The target is an ArsR/SmtB family transcription factor from Breoghania sp., possibly a single domain of the full protein. The binding site spans helices, strands and the loops beside them, and the binder is a nanobody.

Target sequence: MVISCNPLSIEEAAQGFAAIGSQARLSVVLALVRAGRSGLSVGDIQARTGMAASTLAHHLRFLASAGLIEQEKDGRSVINRRGL

Starting nanobody: DVQLVESGGGLVQPGGSLRLSCAASGRTSSSGIMGWFRQAPGKAREFVVAILDNTIYDDAVSLEGRFTISRDNAKNTVYLQINSLRPEDTAVYYCASLVEFMVGSQKKEKDYDYWGQGTLVTVSS

Modelled complex:
């Protein structure tokens, strides 16, 4: 696996913007960026964003499929982290 | 620390209908999924349907749309309406709860955190 720290291609940036096409998805990503490596549970994201659970689940599915987040089960919680 | 109690099972004739109930108590999660599974004699427990808020997860093709889930948030209860009952629907029906949704992980028995005791549905003439 090649770790590329910085120059995002136009194509990579466009994919990121397309995946963050809504202000709601952006607020989720920003919450995860601020949380850093620790990530946030689904309940934590919901509390910070005010989203209904089904709305948040929809955005998390989209972001995960776009590679912008990753998820890990931790006990009964699902920890979400920014992908990169 | 979530308790699930199913009710409404019984003996029904083929072609009939039945509504099962699952009352949840304890520390329920607003980001959680409620689901129904069933286990026929000698078979593995299988997924039937689940709900998160207003989003339904089902296998309508294999169950032919005969199973409908709904919820009453005021009563903290979910329902399973089973229509056009057939003998192969005979099974113990279980309510299950999943605390937090994970993408692609809502239809497998191992994904669920809490389980009720089950309620028996028998379809025979």
């Amino acid at each position: 696996m090649v770790i590329s720290c910085n120059p995002l291609s136009i194509e990579e940036a466009a994919q990121g913007f397309a995946a963050i096409g809504s202000q709601a998805r952006l607020s989720v990503v920003l919450a995860l960026v601020r949380a850093g490596r620790s990530g946030l549970s689904v309940g934590d994201i919901q509390a910070r964003t005010g989203m209904a659970a089904s709305t948040l689940a929809h955005h998390l599915r989209f972001l995960a499929s776009a590679g912008l987040i990753e998820q890990e089960k931790d006990g009964r919680s699902v920890i979400n982290r920014r992908g990169l | 620390d979530v308790q699930l109690v199913e009710s409404g099972g019984g003996l029904v004739q083929p072609g009939g209908s039945l509504r099962l109930s699952c009352a949840a108590s304890g520390r329920t999660s607003s980001s959680g999924i409620m689901g129904w599974f069933r286990q026929a004699p000698g078979k593995a427990r299988e997924f039937v349907v689940a709900i998160l808020d207003n989003t339904i997860y089902d296998d309508a093709v294999s169950l032919e749309g005969r199973f409908t889930i709904s919820r009453d948030n005021a009563k903290n209860t979910v329902y399973l309406q089973i229509n056009s009952l057939r003998p192969e629907d005979t099974a113990v029906y279980y309510c299950a709860s999943l605390v937090e949704f994970m993408v692609g992980s809502q239809k497998k028995e191992k994904d669920y955190d809490y389980w009720g005791q089950g309620t028996l549905v028998t379809v025979s003439s």

All structures and binding effects described here come from computer prediction, not laboratory measurement. Numbering is sequential along each chain, with no antibody scheme applied. Every mutation is in the binder, and each design is made from and compared with the best design so far.

## Design 1

Q: Val99 in CDR3 packs against target Arg76. If the binder carried p.Val99Glu, would its predicted binding get stronger?

A: No, it would weaken sharply, leaving no reliable pose. Glutamate might seem to suit arginine, and the contacts do not explain the loss.

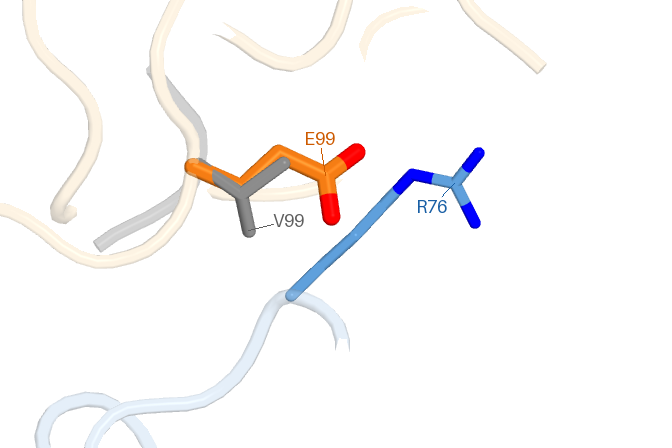
Mutation p.Val99Glu overlaid on the earlier pose near Arg76, with the old side chain gray, the new one orange and target residues blue. Dashes in these pictures mark polar contacts in a single prediction; a bond that most other predictions lack is treated as absent in the text.

## Design 2

Q: Glu100 in CDR3 hydrogen-bonds to the backbone of target Val42, Gly43 and Val78, and rests against Val42, Ser77 and Val78. In what direction, if any, would p.Glu100Ser move predicted binding?

A: Steeply downward, with no dependable placement. Serine probably lacks the reach and charge to engage those backbone groups.

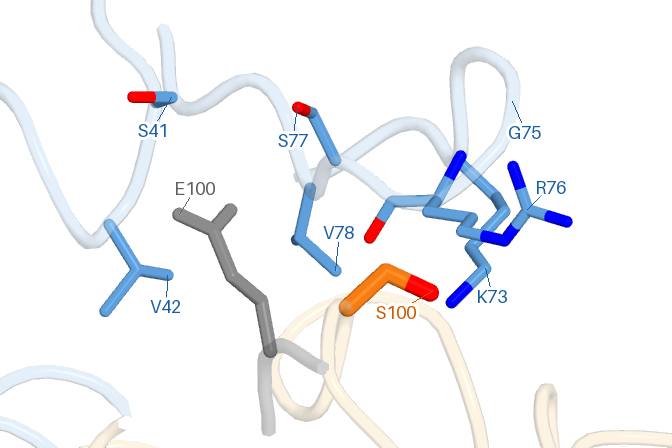
Mutation p.Glu100Ser overlaid on the earlier pose near target Val42, Ser77 and Val78.

## Design 3

Q: Gln106 in CDR3 has no lasting target contact. Would p.Gln106Glu make the modelled binding worse or better?

A: Better, so this becomes the best design so far. Glu106 forms a salt bridge with target Arg61, which likely outweighs the lost packing of binder Asp53 on target Ala53.

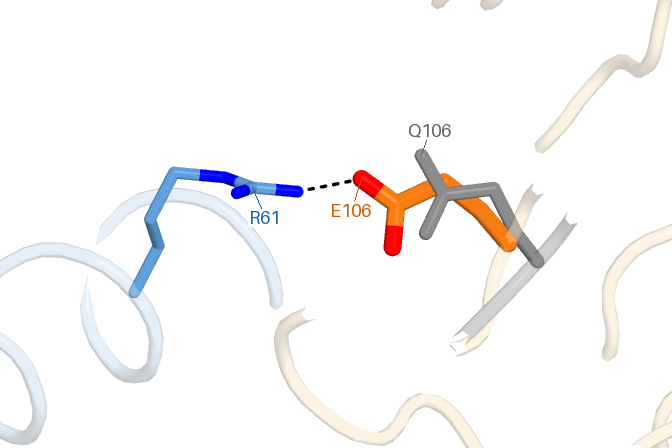
Mutation p.Gln106Glu beside target Arg61.

## Design 4

Q: Asp113 in CDR3 forms a salt bridge with target Lys73 and lies against Arg76. With p.Asp113Leu, would predicted binding strengthen?

A: No, it would fall greatly, and the pose becomes uncertain. Leucine cannot pair with lysine and probably suits this positively charged patch poorly.

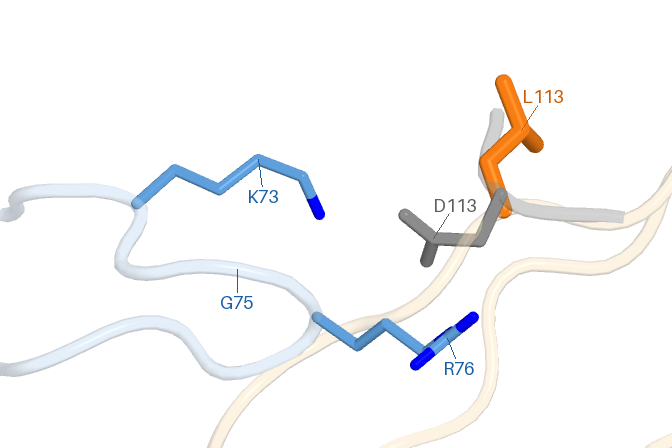
Mutation p.Asp113Leu overlaid on the earlier pose near target Lys73 and Arg76.

## Design 5

Q: Leu98 in CDR3 only grazes target Lys73. Which way, if any, would p.Leu98Ala move computed binding?

A: Far downward, with no trustworthy pose. So faint a contact does not account for so large a loss.

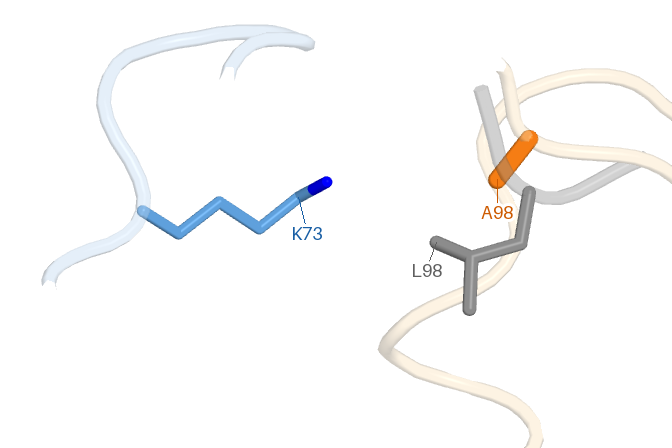
Mutation p.Leu98Ala overlaid on the earlier pose near target Lys73.

## Design 6

Q: Leu98 still just brushes target Lys73. Would p.Leu98Asp leave predicted binding worse or better?

A: Better, and the mutation is kept. Asp98 has no steady partner, but binder Ser31 gains a hydrogen bond to target Gln46, and binder Phe101 gains packing on target Val42 and Ala53. Aspartate may influence the loop's shape or charge in a way alanine cannot.

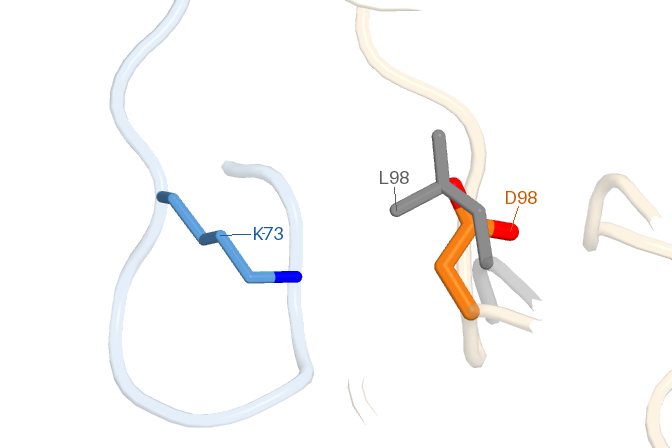
Mutation p.Leu98Asp near target Lys73.

## Design 7

Q: Phe101 in CDR3 nestles among target Val42, Ala53, Leu56, Ala57 and Leu60. If the binder carried p.Phe101Met, would binding be expected to strengthen?

A: No, it would weaken greatly, without a settled pose. Methionine is also hydrophobic, but its flexible chain probably fills this pocket less well than a rigid ring.

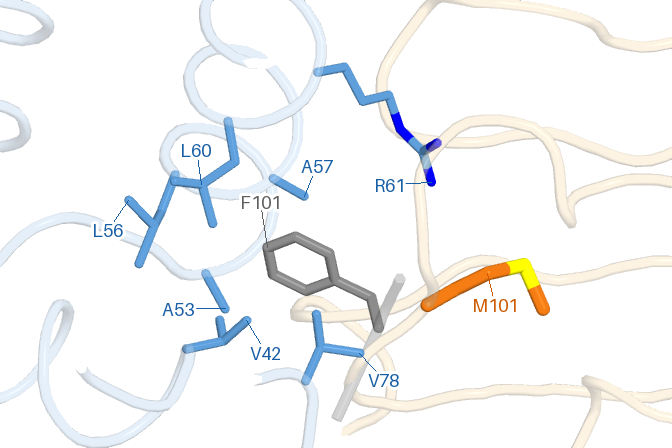
Mutation p.Phe101Met among target Val42, Ala53, Leu56, Ala57 and Leu60.

## Design 8

Q: In CDR3, Gly104 skims target Arg61, while Glu106 forms a salt bridge with it. In what direction would p.Gly104Glu/p.Glu106Gln move predicted binding?

A: Sharply downward, with no reliable placement. An acid at 104 apparently cannot replace the one at 106, though this pair cannot separate the two effects.

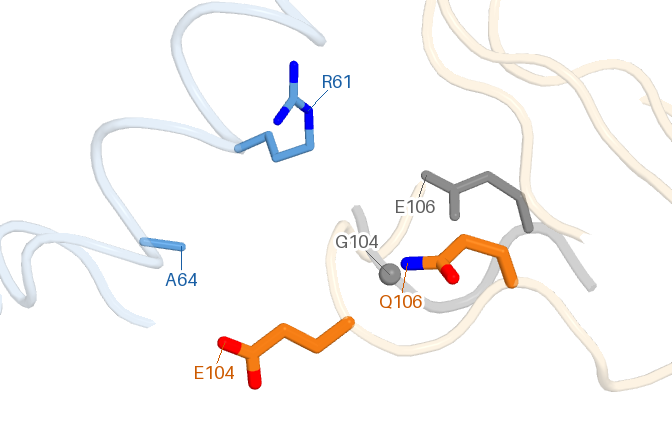
Mutations p.Gly104Glu/p.Glu106Gln near target Arg61 and Ala64.

## Design 9

Q: Glu106 pairs with target Arg61. Would p.Glu106Tyr make computed binding worse or better?

A: Much worse, and the pose is uncertain. Tyrosine can stack against arginine, but that seems a poor substitute for a negative charge here.

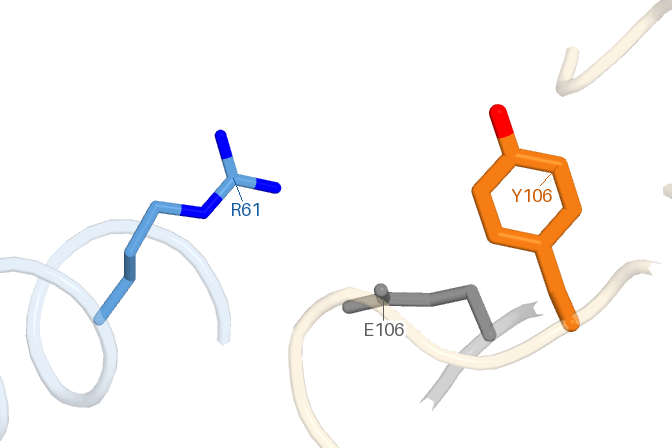
Mutation p.Glu106Tyr beside target Arg61.

## Design 10

Q: Val103 in CDR3 sits against target Ala57, Leu60 and Arg61, and makes a backbone hydrogen bond to Gln71. Would p.Val103Tyr strengthen predicted binding?

A: No, it would drop steeply, leaving no dependable pose. The ring is probably too bulky for this space against the helix.

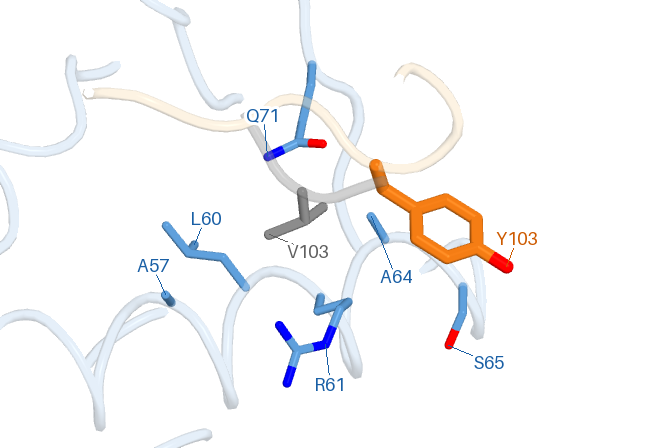
Mutation p.Val103Tyr near target Ala57, Leu60, Arg61 and Gln71.

## Design 11

Q: Ser31 in CDR1 hydrogen-bonds to target Gln46, and Val99 leans on target Arg76. Which way would p.Ser31Thr/p.Val99Glu move modelled binding?

A: Upward, and both mutations are carried forward. Thr31 packs against target Val42 and Gln46, plausibly helped by its extra methyl group, while binder Ser30 takes up hydrogen bonding to Gln46. Glu99 still rests on Arg76, without a salt bridge.

Neither mutation can take sole credit. Since p.Val99Glu sharply lowers predicted binding in the starting nanobody, its effect seems to depend on the surrounding sequence.

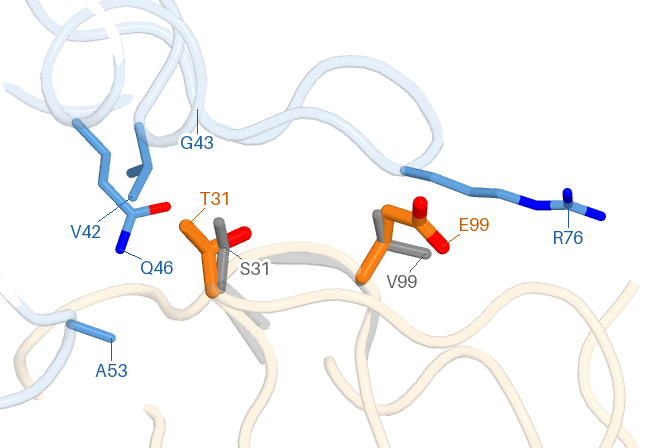
Mutations p.Ser31Thr/p.Val99Glu near target Val42, Gln46 and Arg76.

## Design 12

Q: Leu52 in CDR2 lies against target Ala53 and Ser54. Would p.Leu52Tyr make predicted binding worse or better?

A: Far worse, with no trustworthy placement. These small target residues let the binder approach closely, and tyrosine may crowd them.

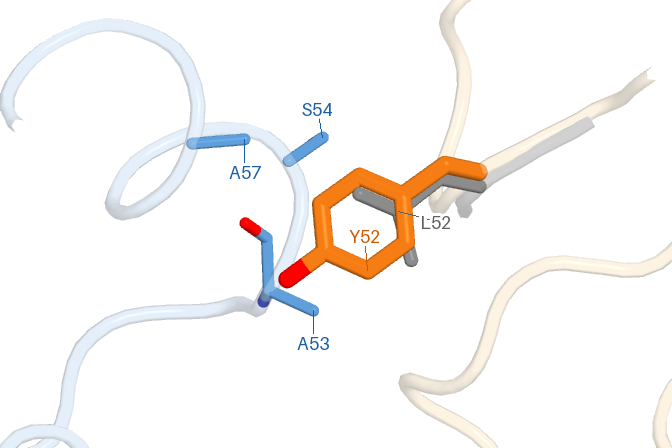
Mutation p.Leu52Tyr overlaid on the earlier pose near target Ala53, Ser54 and Ala57.

## Design 13

Q: Glu100 holds the backbone of target Val42, Gly43 and Val78, and Glu106 pairs with target Arg61. With p.Glu100Asp/p.Glu106Asn, would computed binding get stronger?

A: No, it would weaken greatly, without a settled pose. Asp100 keeps the charge but may fall short, while Asn106 gives up the charge. Either could be responsible.

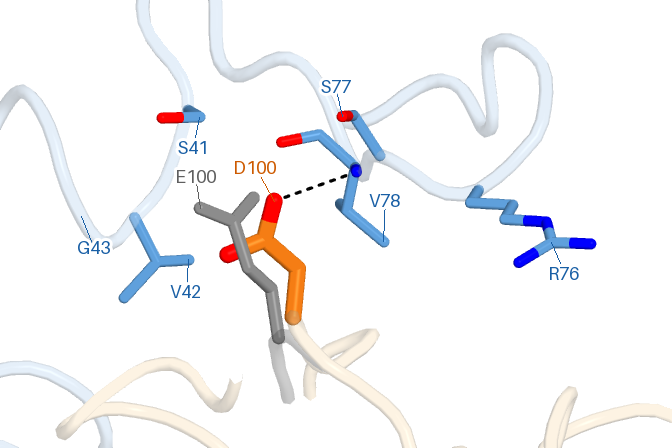
Mutation p.Glu100Asp near target Val42, Gly43 and Val78.

## Design 14

Q: Glu106 makes its salt bridge with target Arg61. In what direction would p.Glu106Gln alone move predicted binding?

A: Far downward, with no reliable pose. Glutamine has nearly the same shape, which points to charge as the key property. This mutation could by itself explain the loss in design 8.

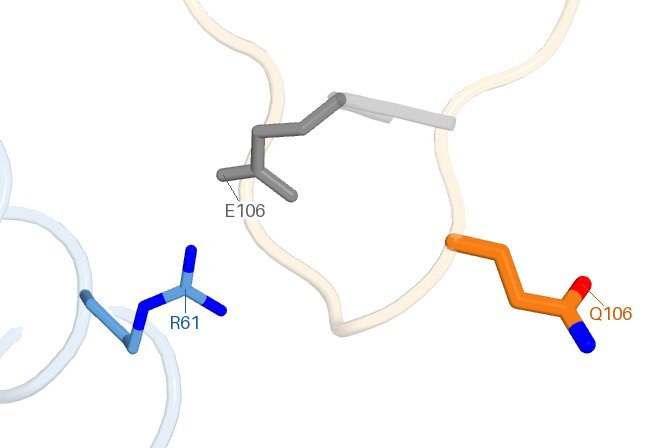
Mutation p.Glu106Gln overlaid on the earlier pose beside target Arg61.

## Design 15

Q: Glu100 hydrogen-bonds to the backbone of target Val42, Gly43 and Val78, and Gly104 lightly touches target Arg61. Would p.Glu100Met/p.Gly104Glu make modelled binding worse or better?

A: Much worse, and the placement is uncertain. Methionine has length but no carboxylate for those hydrogen bonds. That is a likely cause, although Glu104 may contribute.

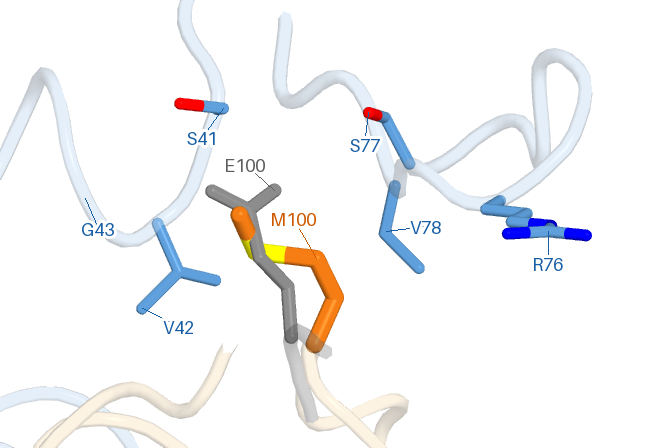
Mutation p.Glu100Met near target Val42, Gly43 and Val78.

## Design 16

Q: Tyr114 in CDR3 both hydrogen-bonds to target Arg76 and packs against it. If the binder carried p.Tyr114Pro, would predicted binding strengthen?

A: No, it would weaken sharply. Pro114 makes no lasting contact, and binder Asp113 loses its hold on target Lys73 and Arg76. Binder Asp98 now pairs with Lys73 and binder Val103 packs on target Gln71, but these gains do not compensate. Proline probably distorts the loop's base besides removing the aromatic ring.

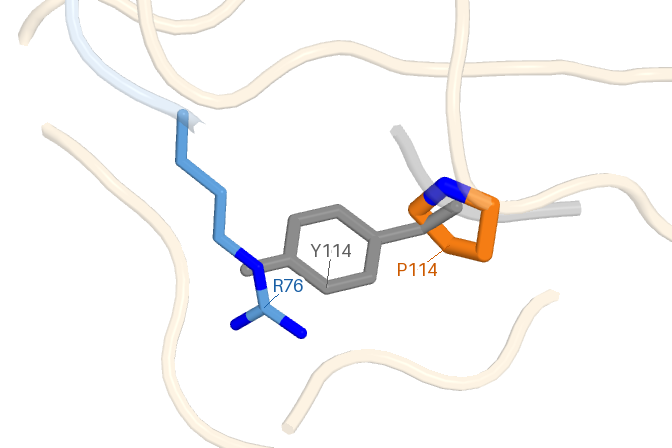
Mutation p.Tyr114Pro beside target Arg76.

## Design 17

Q: Thr31 rests on target Val42 and Gln46, and Gly104 grazes target Arg61. Which way would p.Thr31Ser/p.Gly104Asp move computed binding?

A: Downward. Asp104 forms a salt bridge with target Arg61, Ser31 hydrogen-bonds to target Gln46, and binder Val103 gains packing on target Gln71. However, the threonine's packing disappears, as does binder Ser30's bond to Gln46. Those losses, or reduced flexibility without glycine, may outweigh the gains.

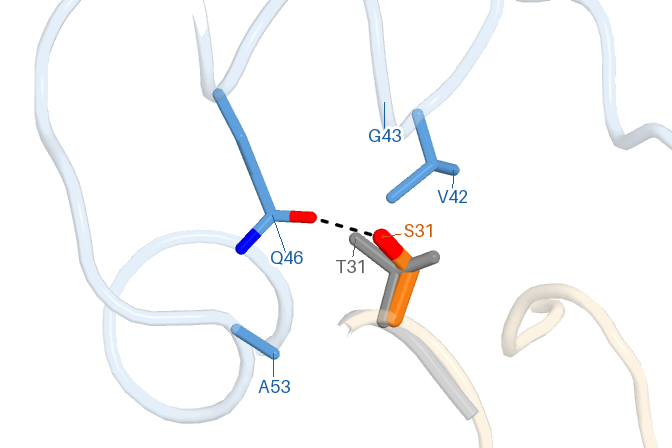
Mutation p.Thr31Ser near target Val42 and Gln46.

## The overall best

Design 11 is the best overall, carrying p.Ser31Thr/p.Leu98Asp/p.Val99Glu/p.Gln106Glu. Its interface is modelled with confidence, and its predicted binding is far better than the starting nanobody's.

Final nanobody: DVQLVESGGGLVQPGGSLRLSCAASGRTSSTGIMGWFRQAPGKAREFVVAILDNTIYDDAVSLEGRFTISRDNAKNTVYLQINSLRPEDTAVYYCASDEEFMVGSEKKEKDYDYWGQGTLVTVSS

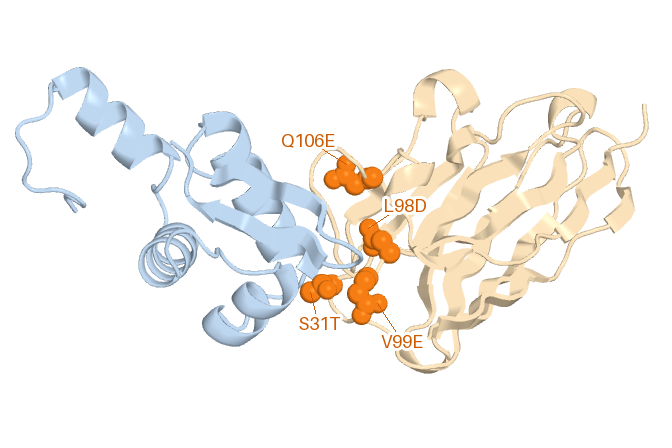
The final complex, with the target pale blue, the binder pale orange and side chains that differ from the start as orange spheres.

## What this target wants

The predictions favor an interface carried mainly by CDR3. At its center, binder Glu100 offers a long acidic side chain to the backbone of target Val42, Gly43 and Val78. Binder Phe101 fills the neighboring hydrophobic pocket with a ring, and compact Val103 fits against the helix.

Around this core, the target's positive charges favor binder Glu106 opposite Arg61, Asp113 opposite Lys73, and aromatic Tyr114 against Arg76. Binder Asp98 appears to help indirectly, while Thr31 and Glu99 are supported only as a pair. In CDR2, Leu52 fits closely against target Ala53 and Ser54.

The predictions disfavor tyrosine at binder positions 52 and 103, methionine at 101, alanine at 98, proline at 114, and loss of the acid at 100, 106 or 113. Extra negative charge is no general recipe: every design with an acid at 104 has weaker predicted binding, though always alongside another mutation.